# A nanobody against a helical face of a sulfurtransferase

The surface this nanobody covers is built around a helix that displays a tryptophan, a threonine and several acidic and amide side chains. Beside it, a loop carrying another tryptophan leads into a neighbouring helix. The target is a sulfurtransferase from Gammaproteobacteria. All structures and binding outcomes here come from computed interfaces, and none is measured.

Target sequence: MLLPDHRRIAVDQDGFLLSLTDWNAEVAAAIARADSIELTSAHWEIITLVQDFYQQTGLSPATRALVKLVAQQAGPDKGKSIYLMKLFGGKPALSISRIAGLPRPANCF

Starting binder: QLQLVESGGGLVQAGGSMRLSCAASRNMARWYMGWHRQAPGKQRELVAYIIEDYTTYADSVKGRFTISRDNTKNTVYLQMNSLKVEDTAVYYCAASESGFQFAYWGQGTQVTVSS

This is the structural model for those sequences.
């Protein structure tokens, strides 16, 4: 993946970082823009919650865990699939982990 | 290299307000920028951070403290209102490109809240 400053960042065929240490906010914006997502404060709220969850657990949250995490940390109105899909599209757990520079979530329920 | 310099600390009475500033040696608009504090005999704790337009706060300071930045001045601010004696600490500005660990730190500025 080529950044605006001409740096090359290694991603797999689905756009996930091959090295998590390559991540920064510019990389996140580039990944999101490939899916036609412009990152806003509402997006960054979710991204930071998921990054913190990963630091604590070593896991990228699958859909059910993601919804629960967001409900607990950002409020029940935001901890809903329709809210997350509005921000991140039809597979929010996958898109959020990709944009946040994290591994693919494990098998979802 | 990134250098961070805090200013604005000092003595303030409980219930008062104070604004801390952190001047960065270069543009930090795409970085996590944060304030940490260390009270005597305690571990350093995160107070607030900002990434892009998103801000977050420790529970102990929510509603009283506001982090902001002015990218034209490469400066991050911490506005502290309704100060309490337990807010007494050395306050450190910190920066992280990745958000996982803050790698760059200022020297700190003392904030003392008297009753």

Numbering runs sequentially along each chain and follows no antibody scheme. At the start, the binder's CDR1 loop places Arg30 against target Glu26, and Tyr32 against target Trp23 and Gln51. CDR2 covers target Trp44, Glu45 and Thr48, while CDR3 reaches target Asn24 and Gln55. In each round, replacements are made in the parent sequence, meaning the best binder so far, and the variant is compared with it.

## CDR3 and CDR2 at the edges of the site

In the first round, scoring Glu97Pro suggests poorer binding to the target. In the parent, this CDR3 glutamate rests against target Asn24 and hydrogen-bonds to it, whereas the proline variant cannot be placed reliably. Proline has no polar side chain and restricts the backbone, so either the missing bond or a reshaped loop could be responsible.

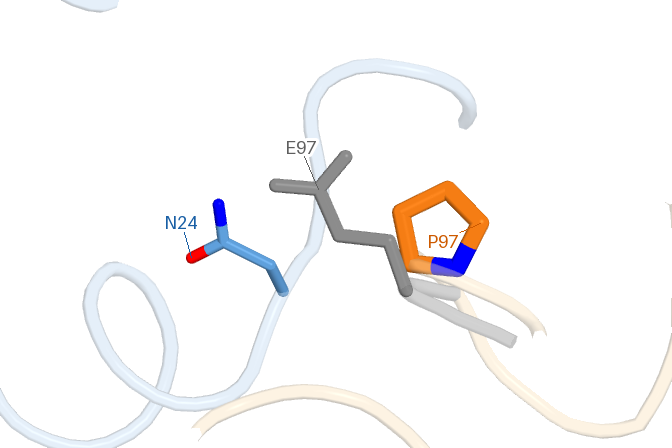
Glu97Pro beside target Asn24, with the old side chain gray, the new one orange and the target blue. Only one of the repeated predictions is pictured each time, with dashes for its possible hydrogen bonds; the text follows the consensus of the predictions, so the two can differ.

With Tyr54Thr and Glu97Arg together, the binder is predicted to hold the target far less firmly. Binder Tyr54, in CDR2, lies across target Trp44, Glu45 and Thr48, and threonine offers much less surface. Arginine meanwhile reverses the charge next to target Asn24. No convincing complex emerges, and the loss cannot be assigned to either replacement alone.

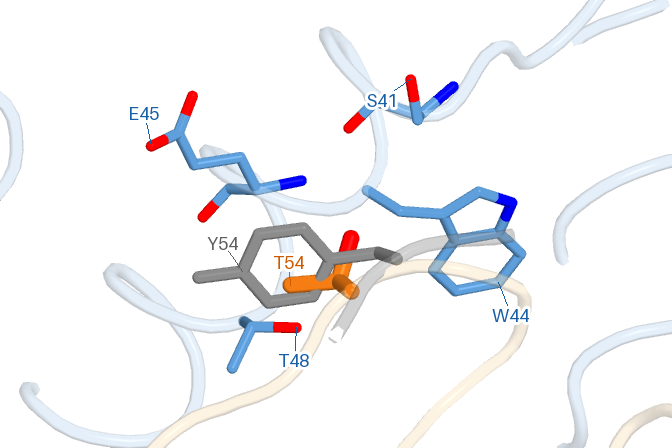
Tyr54Thr with target Ser41, Trp44, Glu45 and Thr48.

Per the model, Phe100Ile probably enhances recognition of the target, and it enters the parent sequence. The CDR3 phenylalanine leans on target Gln55, while isoleucine meets Asp52, a helical turn earlier. Elsewhere, binder Tyr32 gains packing and a hydrogen bond with target Thr48, and binder Tyr54 trades target Thr48 for Ser41. The smaller, branched side chain may let the binder settle differently along the helix.

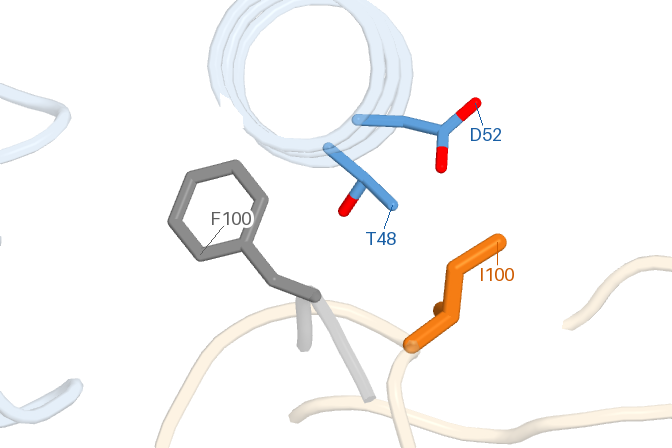
Phe100Ile near target Thr48 and Asp52, with the old binder laid onto the new pose.

When Tyr54Asn is introduced into the parent sequence, predicted binding is greatly weakened. Asparagine still reaches target Ser41 and Trp44 but loses Glu45. Binder Arg30 now touches target Asn24, and binder Ser98 hydrogen-bonds to target Gln55, without making up the difference. A small amide seems a poor substitute for a broad ring here.

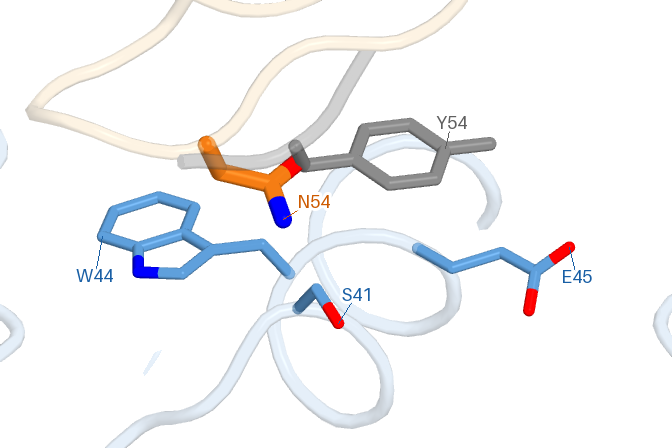
Tyr54Asn with target Ser41, Trp44 and Glu45.

## In and around the contact loops

With Met33Lys installed, the nanobody is expected to prove a superior binder, and the lysine is carried forward. Neither side chain at this CDR1 position keeps a steady contact with the target, so the contacts do not explain the gain.

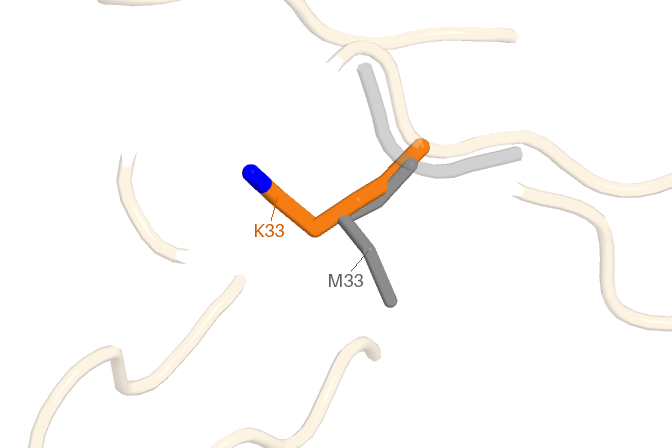
Met33Lys, with no target residue close enough to be drawn.

Predicted binding after Glu52Asp is sharply reduced. In the current parent, this CDR2 glutamate lies against target Ala25 and Trp44; with aspartate, the binder's placement becomes uncertain. The charge is the same and the chain is one methylene shorter, which suggests that reach or packing surface matters here.

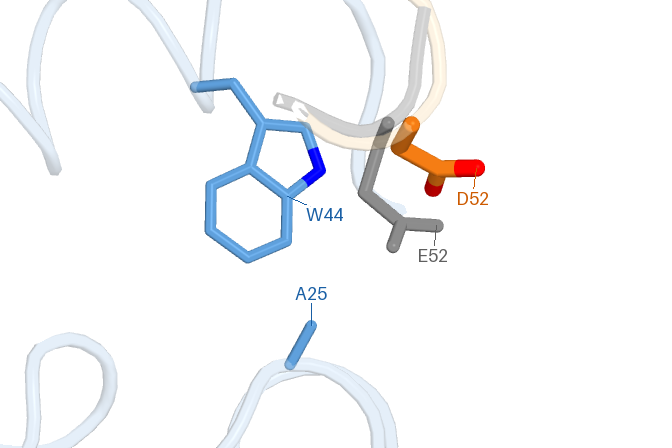
Glu52Asp with target Ala25 and Trp44.

Scoring Phe102Leu suggests much poorer binding to the target. Binder Phe102 has no persistent target contact, yet the leucine variant yields no trustworthy complex. The ring might support the shape of CDR3, though the interface contacts offer no explanation.

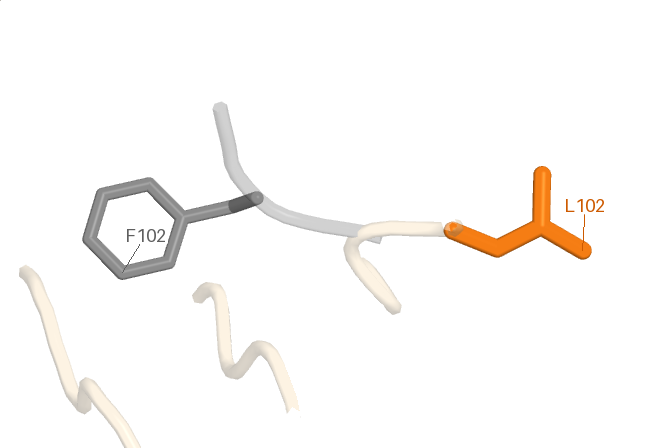
Phe102Leu laid onto the parent's pose, with no target residue near enough to show.

## CDR1 and CDR2 around the target's tryptophans

With Arg30Tyr and Tyr32Val, the modelled binder holds the target much less firmly. In the parent, Arg30 lies along target Ala25 and Glu26, while Tyr32 touches target Thr48 and hydrogen-bonds to it and to Gln51. The variant has no well-defined position on the target. It gives up both a positive charge near an acid and a hydrogen-bonding ring, and this round cannot separate their effects.

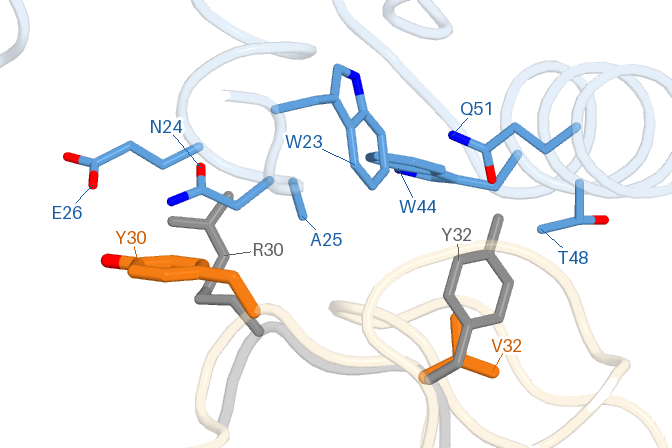
Arg30Tyr and Tyr32Val among target residues including Trp23, Ala25, Glu26, Thr48 and Gln51.

Per the model, Tyr54Ile probably impairs recognition of the target severely. The binder's tyrosine spans target Ser41, Trp44 and Glu45, and isoleucine gives no dependable arrangement. Hydrophobic character alone appears insufficient, perhaps because a branched chain cannot cover the helix as a flat ring does.

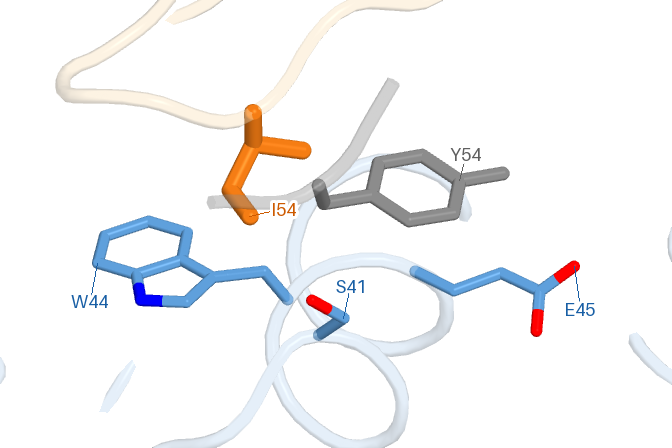
Tyr54Ile beside target Ser41, Trp44 and Glu45.

When Ile51Thr is introduced into the parent sequence, computed binding is weakened by a wide margin. Binder Ile51, in CDR2, sits against target Trp44, and the threonine variant cannot be positioned with confidence. A shorter side chain bearing a hydroxyl probably makes a poorer partner for the largely nonpolar indole ring.

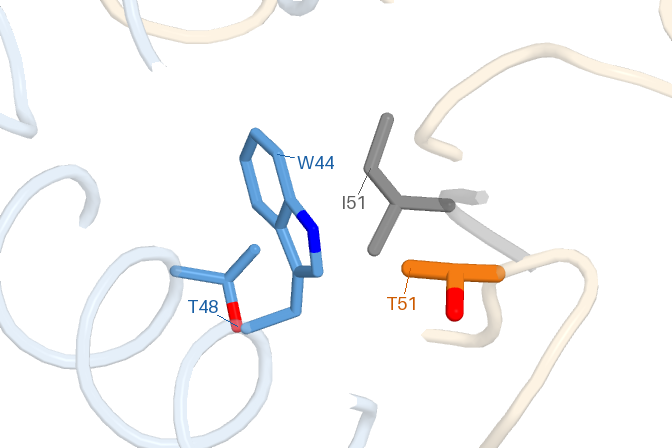
Ile51Thr with target Trp44 and Thr48.

With Ile51Arg installed, the nanobody is expected to be a far inferior binder. Again, a complex with isoleucine against target Trp44 gives way to an uncertain one. Since both a small polar residue and a long charged one fare badly, the position seems to need compact, nonpolar bulk. Ile51 stays.

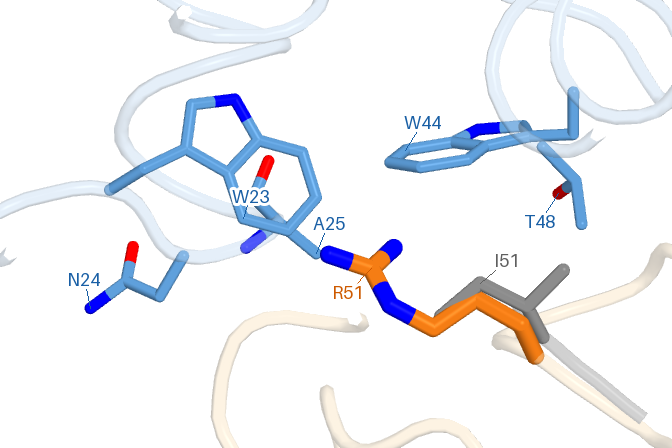
Ile51Arg laid onto the parent's pose, near target Trp23, Asn24, Ala25, Trp44 and Thr48.

## Along the target's main helix

Predicted binding after Met28Val and Gly99Arg is improved, and both replacements join the parent sequence. Position 28, in CDR1, makes no lasting target contact with either side chain. In CDR3, Gly99 offers only a backbone hydrogen bond to target Gln51. Arginine keeps that bond, lies along target Thr48, Gln51 and Asp52, and forms a salt bridge with Asp52.

The neighbours adjust too. Binder Ile100 leaves target Asp52 for the target's Gln51 and Tyr54, binder Gln101 moves its hydrogen bond from target Asp52 to the backbone of Trp23, and binder Tyr32 loses its bond to target Gln51. Arginine's long stem and charged tip plausibly explain the gain, although this round does not isolate it from Val28.

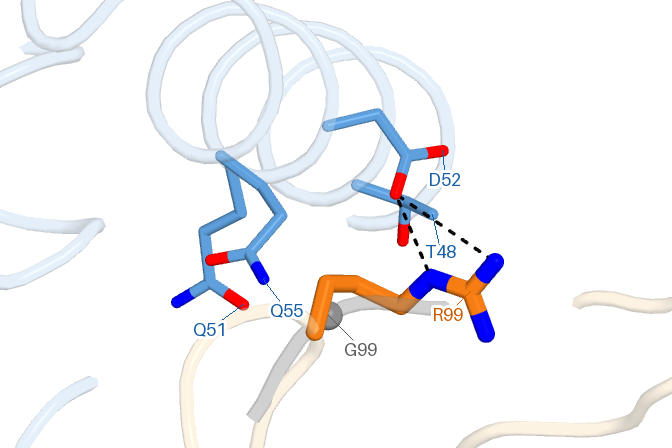
Gly99Arg with target Thr48, Gln51, Asp52 and Gln55.

Scoring Ile100Asn suggests far poorer binding. Isoleucine nestles against the target's Gln51, Tyr54 and Gln55, whereas asparagine only grazes its Tyr54, Gln55 and Leu102. Binder Arg99 also loses its contact with target Thr48 and its backbone bond to Gln51. The two side chains are similar in size, so the likely problem is a polar amide where nonpolar packing is preferred.

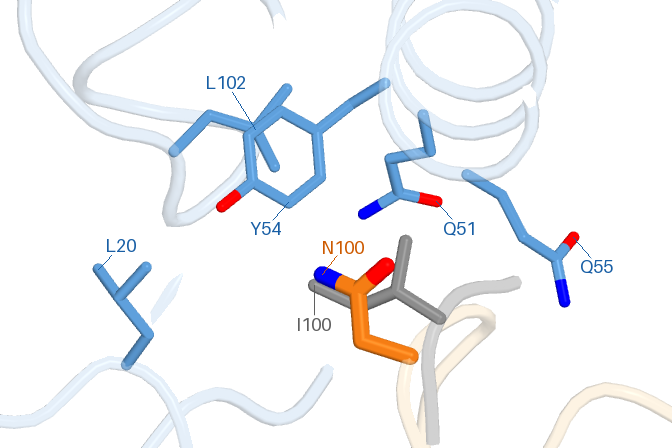
Ile100Asn with target Leu20, Gln51, Tyr54, Gln55 and Leu102.

With Ser98Leu and Arg99Glu, the binder is predicted to grip the target much less firmly. The parent has Ser98 against target Trp23 and Arg99 paired with target Asp52, but the variant finds no credible fit. Glutamate could repel Asp52, and leucine could crowd the space by Trp23. Either or both may contribute.

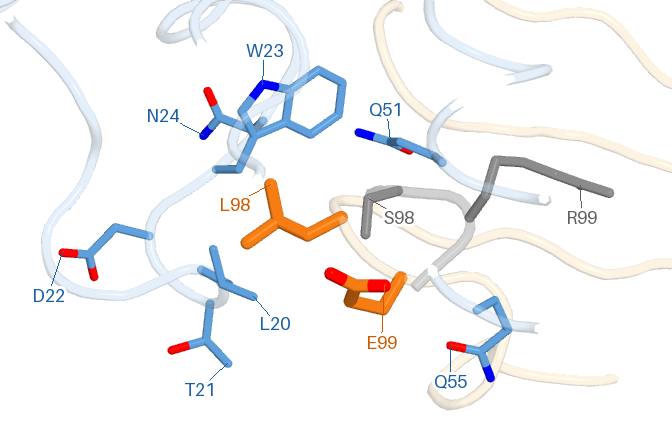
Ser98Leu and Arg99Glu laid onto the parent's pose, near target residues including Trp23, Gln51 and Gln55.

Per the model, Tyr54Phe probably leaves recognition of the target intact. Back in CDR2, phenylalanine covers target Ser41, Trp44 and Glu45 just as tyrosine does. Set beside the asparagine and isoleucine variants, this implies that the aromatic ring matters and its hydroxyl is dispensable. The parent sequence keeps tyrosine.

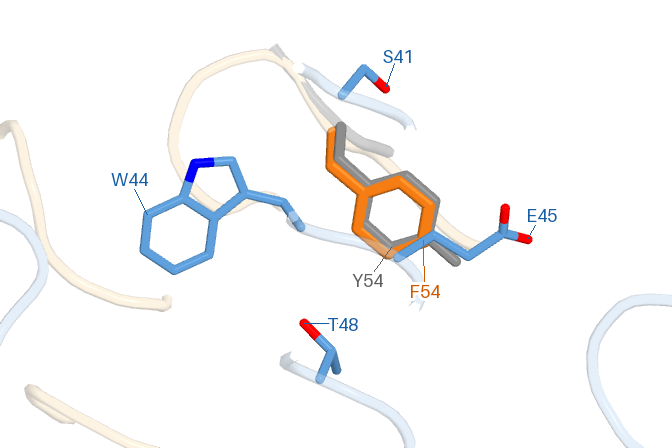
Tyr54Phe with target Ser41, Trp44, Glu45 and Thr48.

## Between target Trp23, Thr48 and Asp52

When Ser98Tyr is introduced into the parent sequence, modelled binding is greatly weakened. Tyrosine preserves serine's contact with target Trp23 and adds a hydrogen bond to the backbone of target Gly101. However, binder Arg99 loses its packing against target Thr48 and its backbone bond to Gln51, and binder Tyr32 switches its hydrogen bond from target Thr48 to Gln51. The bulky ring seems to win a local bond by displacing its neighbours.

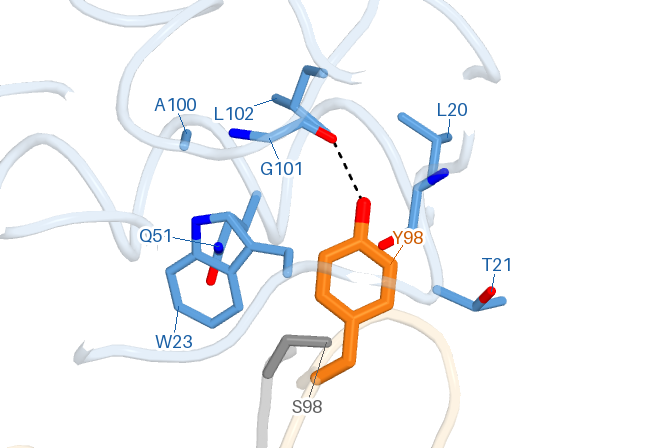
Ser98Tyr among target residues including Trp23, Gln51 and Gly101.

With Arg99Asn installed, the nanobody is expected to prove a much inferior binder. Asparagine merely brushes target Gln55, giving up arginine's packing along the helix and its salt bridge to target Asp52. Binder Ile100 also slips off the target's Gln51 and Tyr54. Because Val28 is still present, this round supports a role for arginine itself, probably through both length and charge.

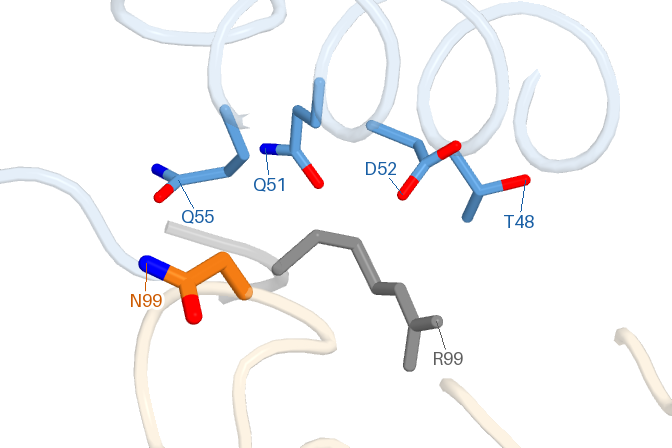
Arg99Asn with target Thr48, Gln51, Asp52 and Gln55.

Binding after Tyr49Lys is computed to be reduced. This CDR2 tyrosine rests on target Thr48, while lysine instead forms a salt bridge with target Asp52. Thr48 also loses its hydrogen bond from binder Tyr32 and its contact with binder Arg99, and binder Ser98 leaves target Trp23. Another charge pair with Asp52 apparently does not repay the lost packing.

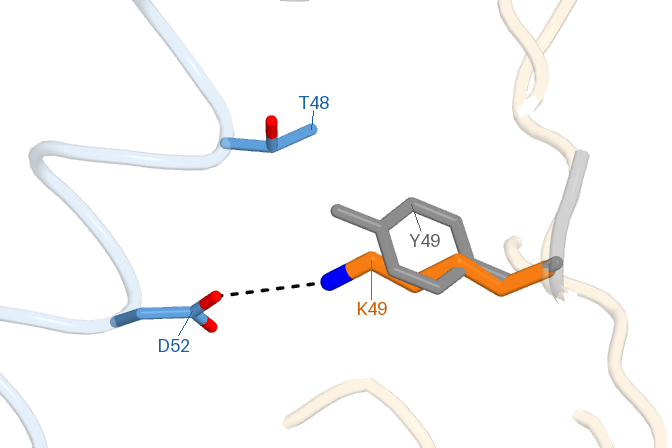
Tyr49Lys with target Thr48 and Asp52.

Scoring Tyr32Ala suggests much poorer binding to the target. The CDR1 tyrosine bridges target Trp23 in the loop and Thr48 in the helix, hydrogen-bonding to the latter. With alanine, no reliable complex is obtained, presumably because a methyl group cannot span that gap. This agrees with the earlier pair containing Tyr32Val, though it does not distinguish the ring's role from the hydroxyl's.

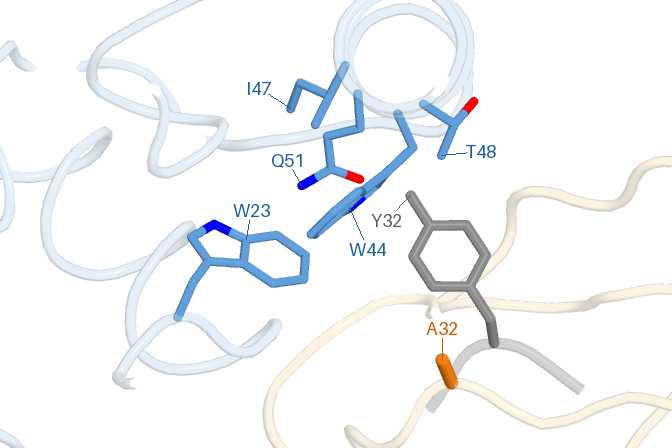
Tyr32Ala with target Trp23, Trp44, Ile47, Thr48 and Gln51.

## The whole interface

The best design of the series carries Met28Val, Met33Lys, Gly99Arg and Phe100Ile. Its predicted binding is far better than that of the starting binder, and its interface is modelled with confidence.

Final binder: QLQLVESGGGLVQAGGSMRLSCAASRNVARWYKGWHRQAPGKQRELVAYIIEDYTTYADSVKGRFTISRDNTKNTVYLQMNSLKVEDTAVYYCAASESRIQFAYWGQGTQVTVSS

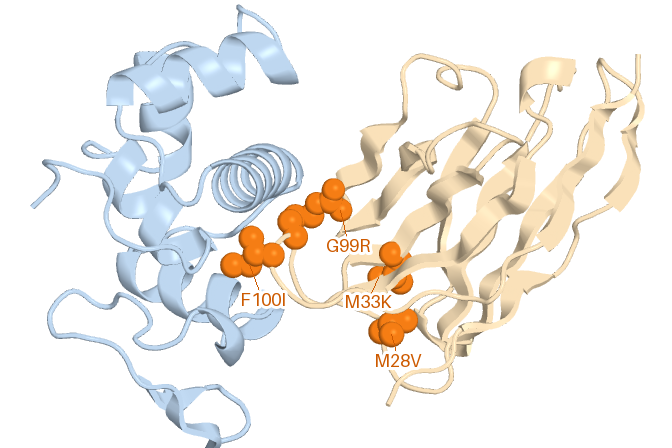
The final complex, with the target pale blue, the binder pale orange and the side chains that differ from the start as orange spheres.

The predictions favor a binder that covers target Trp44 with a nonpolar isoleucine at position 51, a full-length glutamate at 52 and an aromatic ring, tyrosine or phenylalanine, at 54. They favor tyrosines at binder positions 32 and 49 against target Thr48. In CDR3, they prefer glutamate at 97 by target Asn24, a small serine at 98 by target Trp23, arginine at 99 reaching target Asp52, and isoleucine at 100 against the target's Gln51, Tyr54 and Gln55. Binder Lys33 and Phe102 are also preferred, for reasons the contacts do not reveal.

The replacements to avoid, by these predictions, are those that remove the rings at binder positions 32, 49, 54 or 102, shorten 52 or 99, make 51 or 100 polar, or put proline at 97 or bulk at 98. A new hydrogen bond or salt bridge is unlikely to help if it costs the close fit around target Thr48.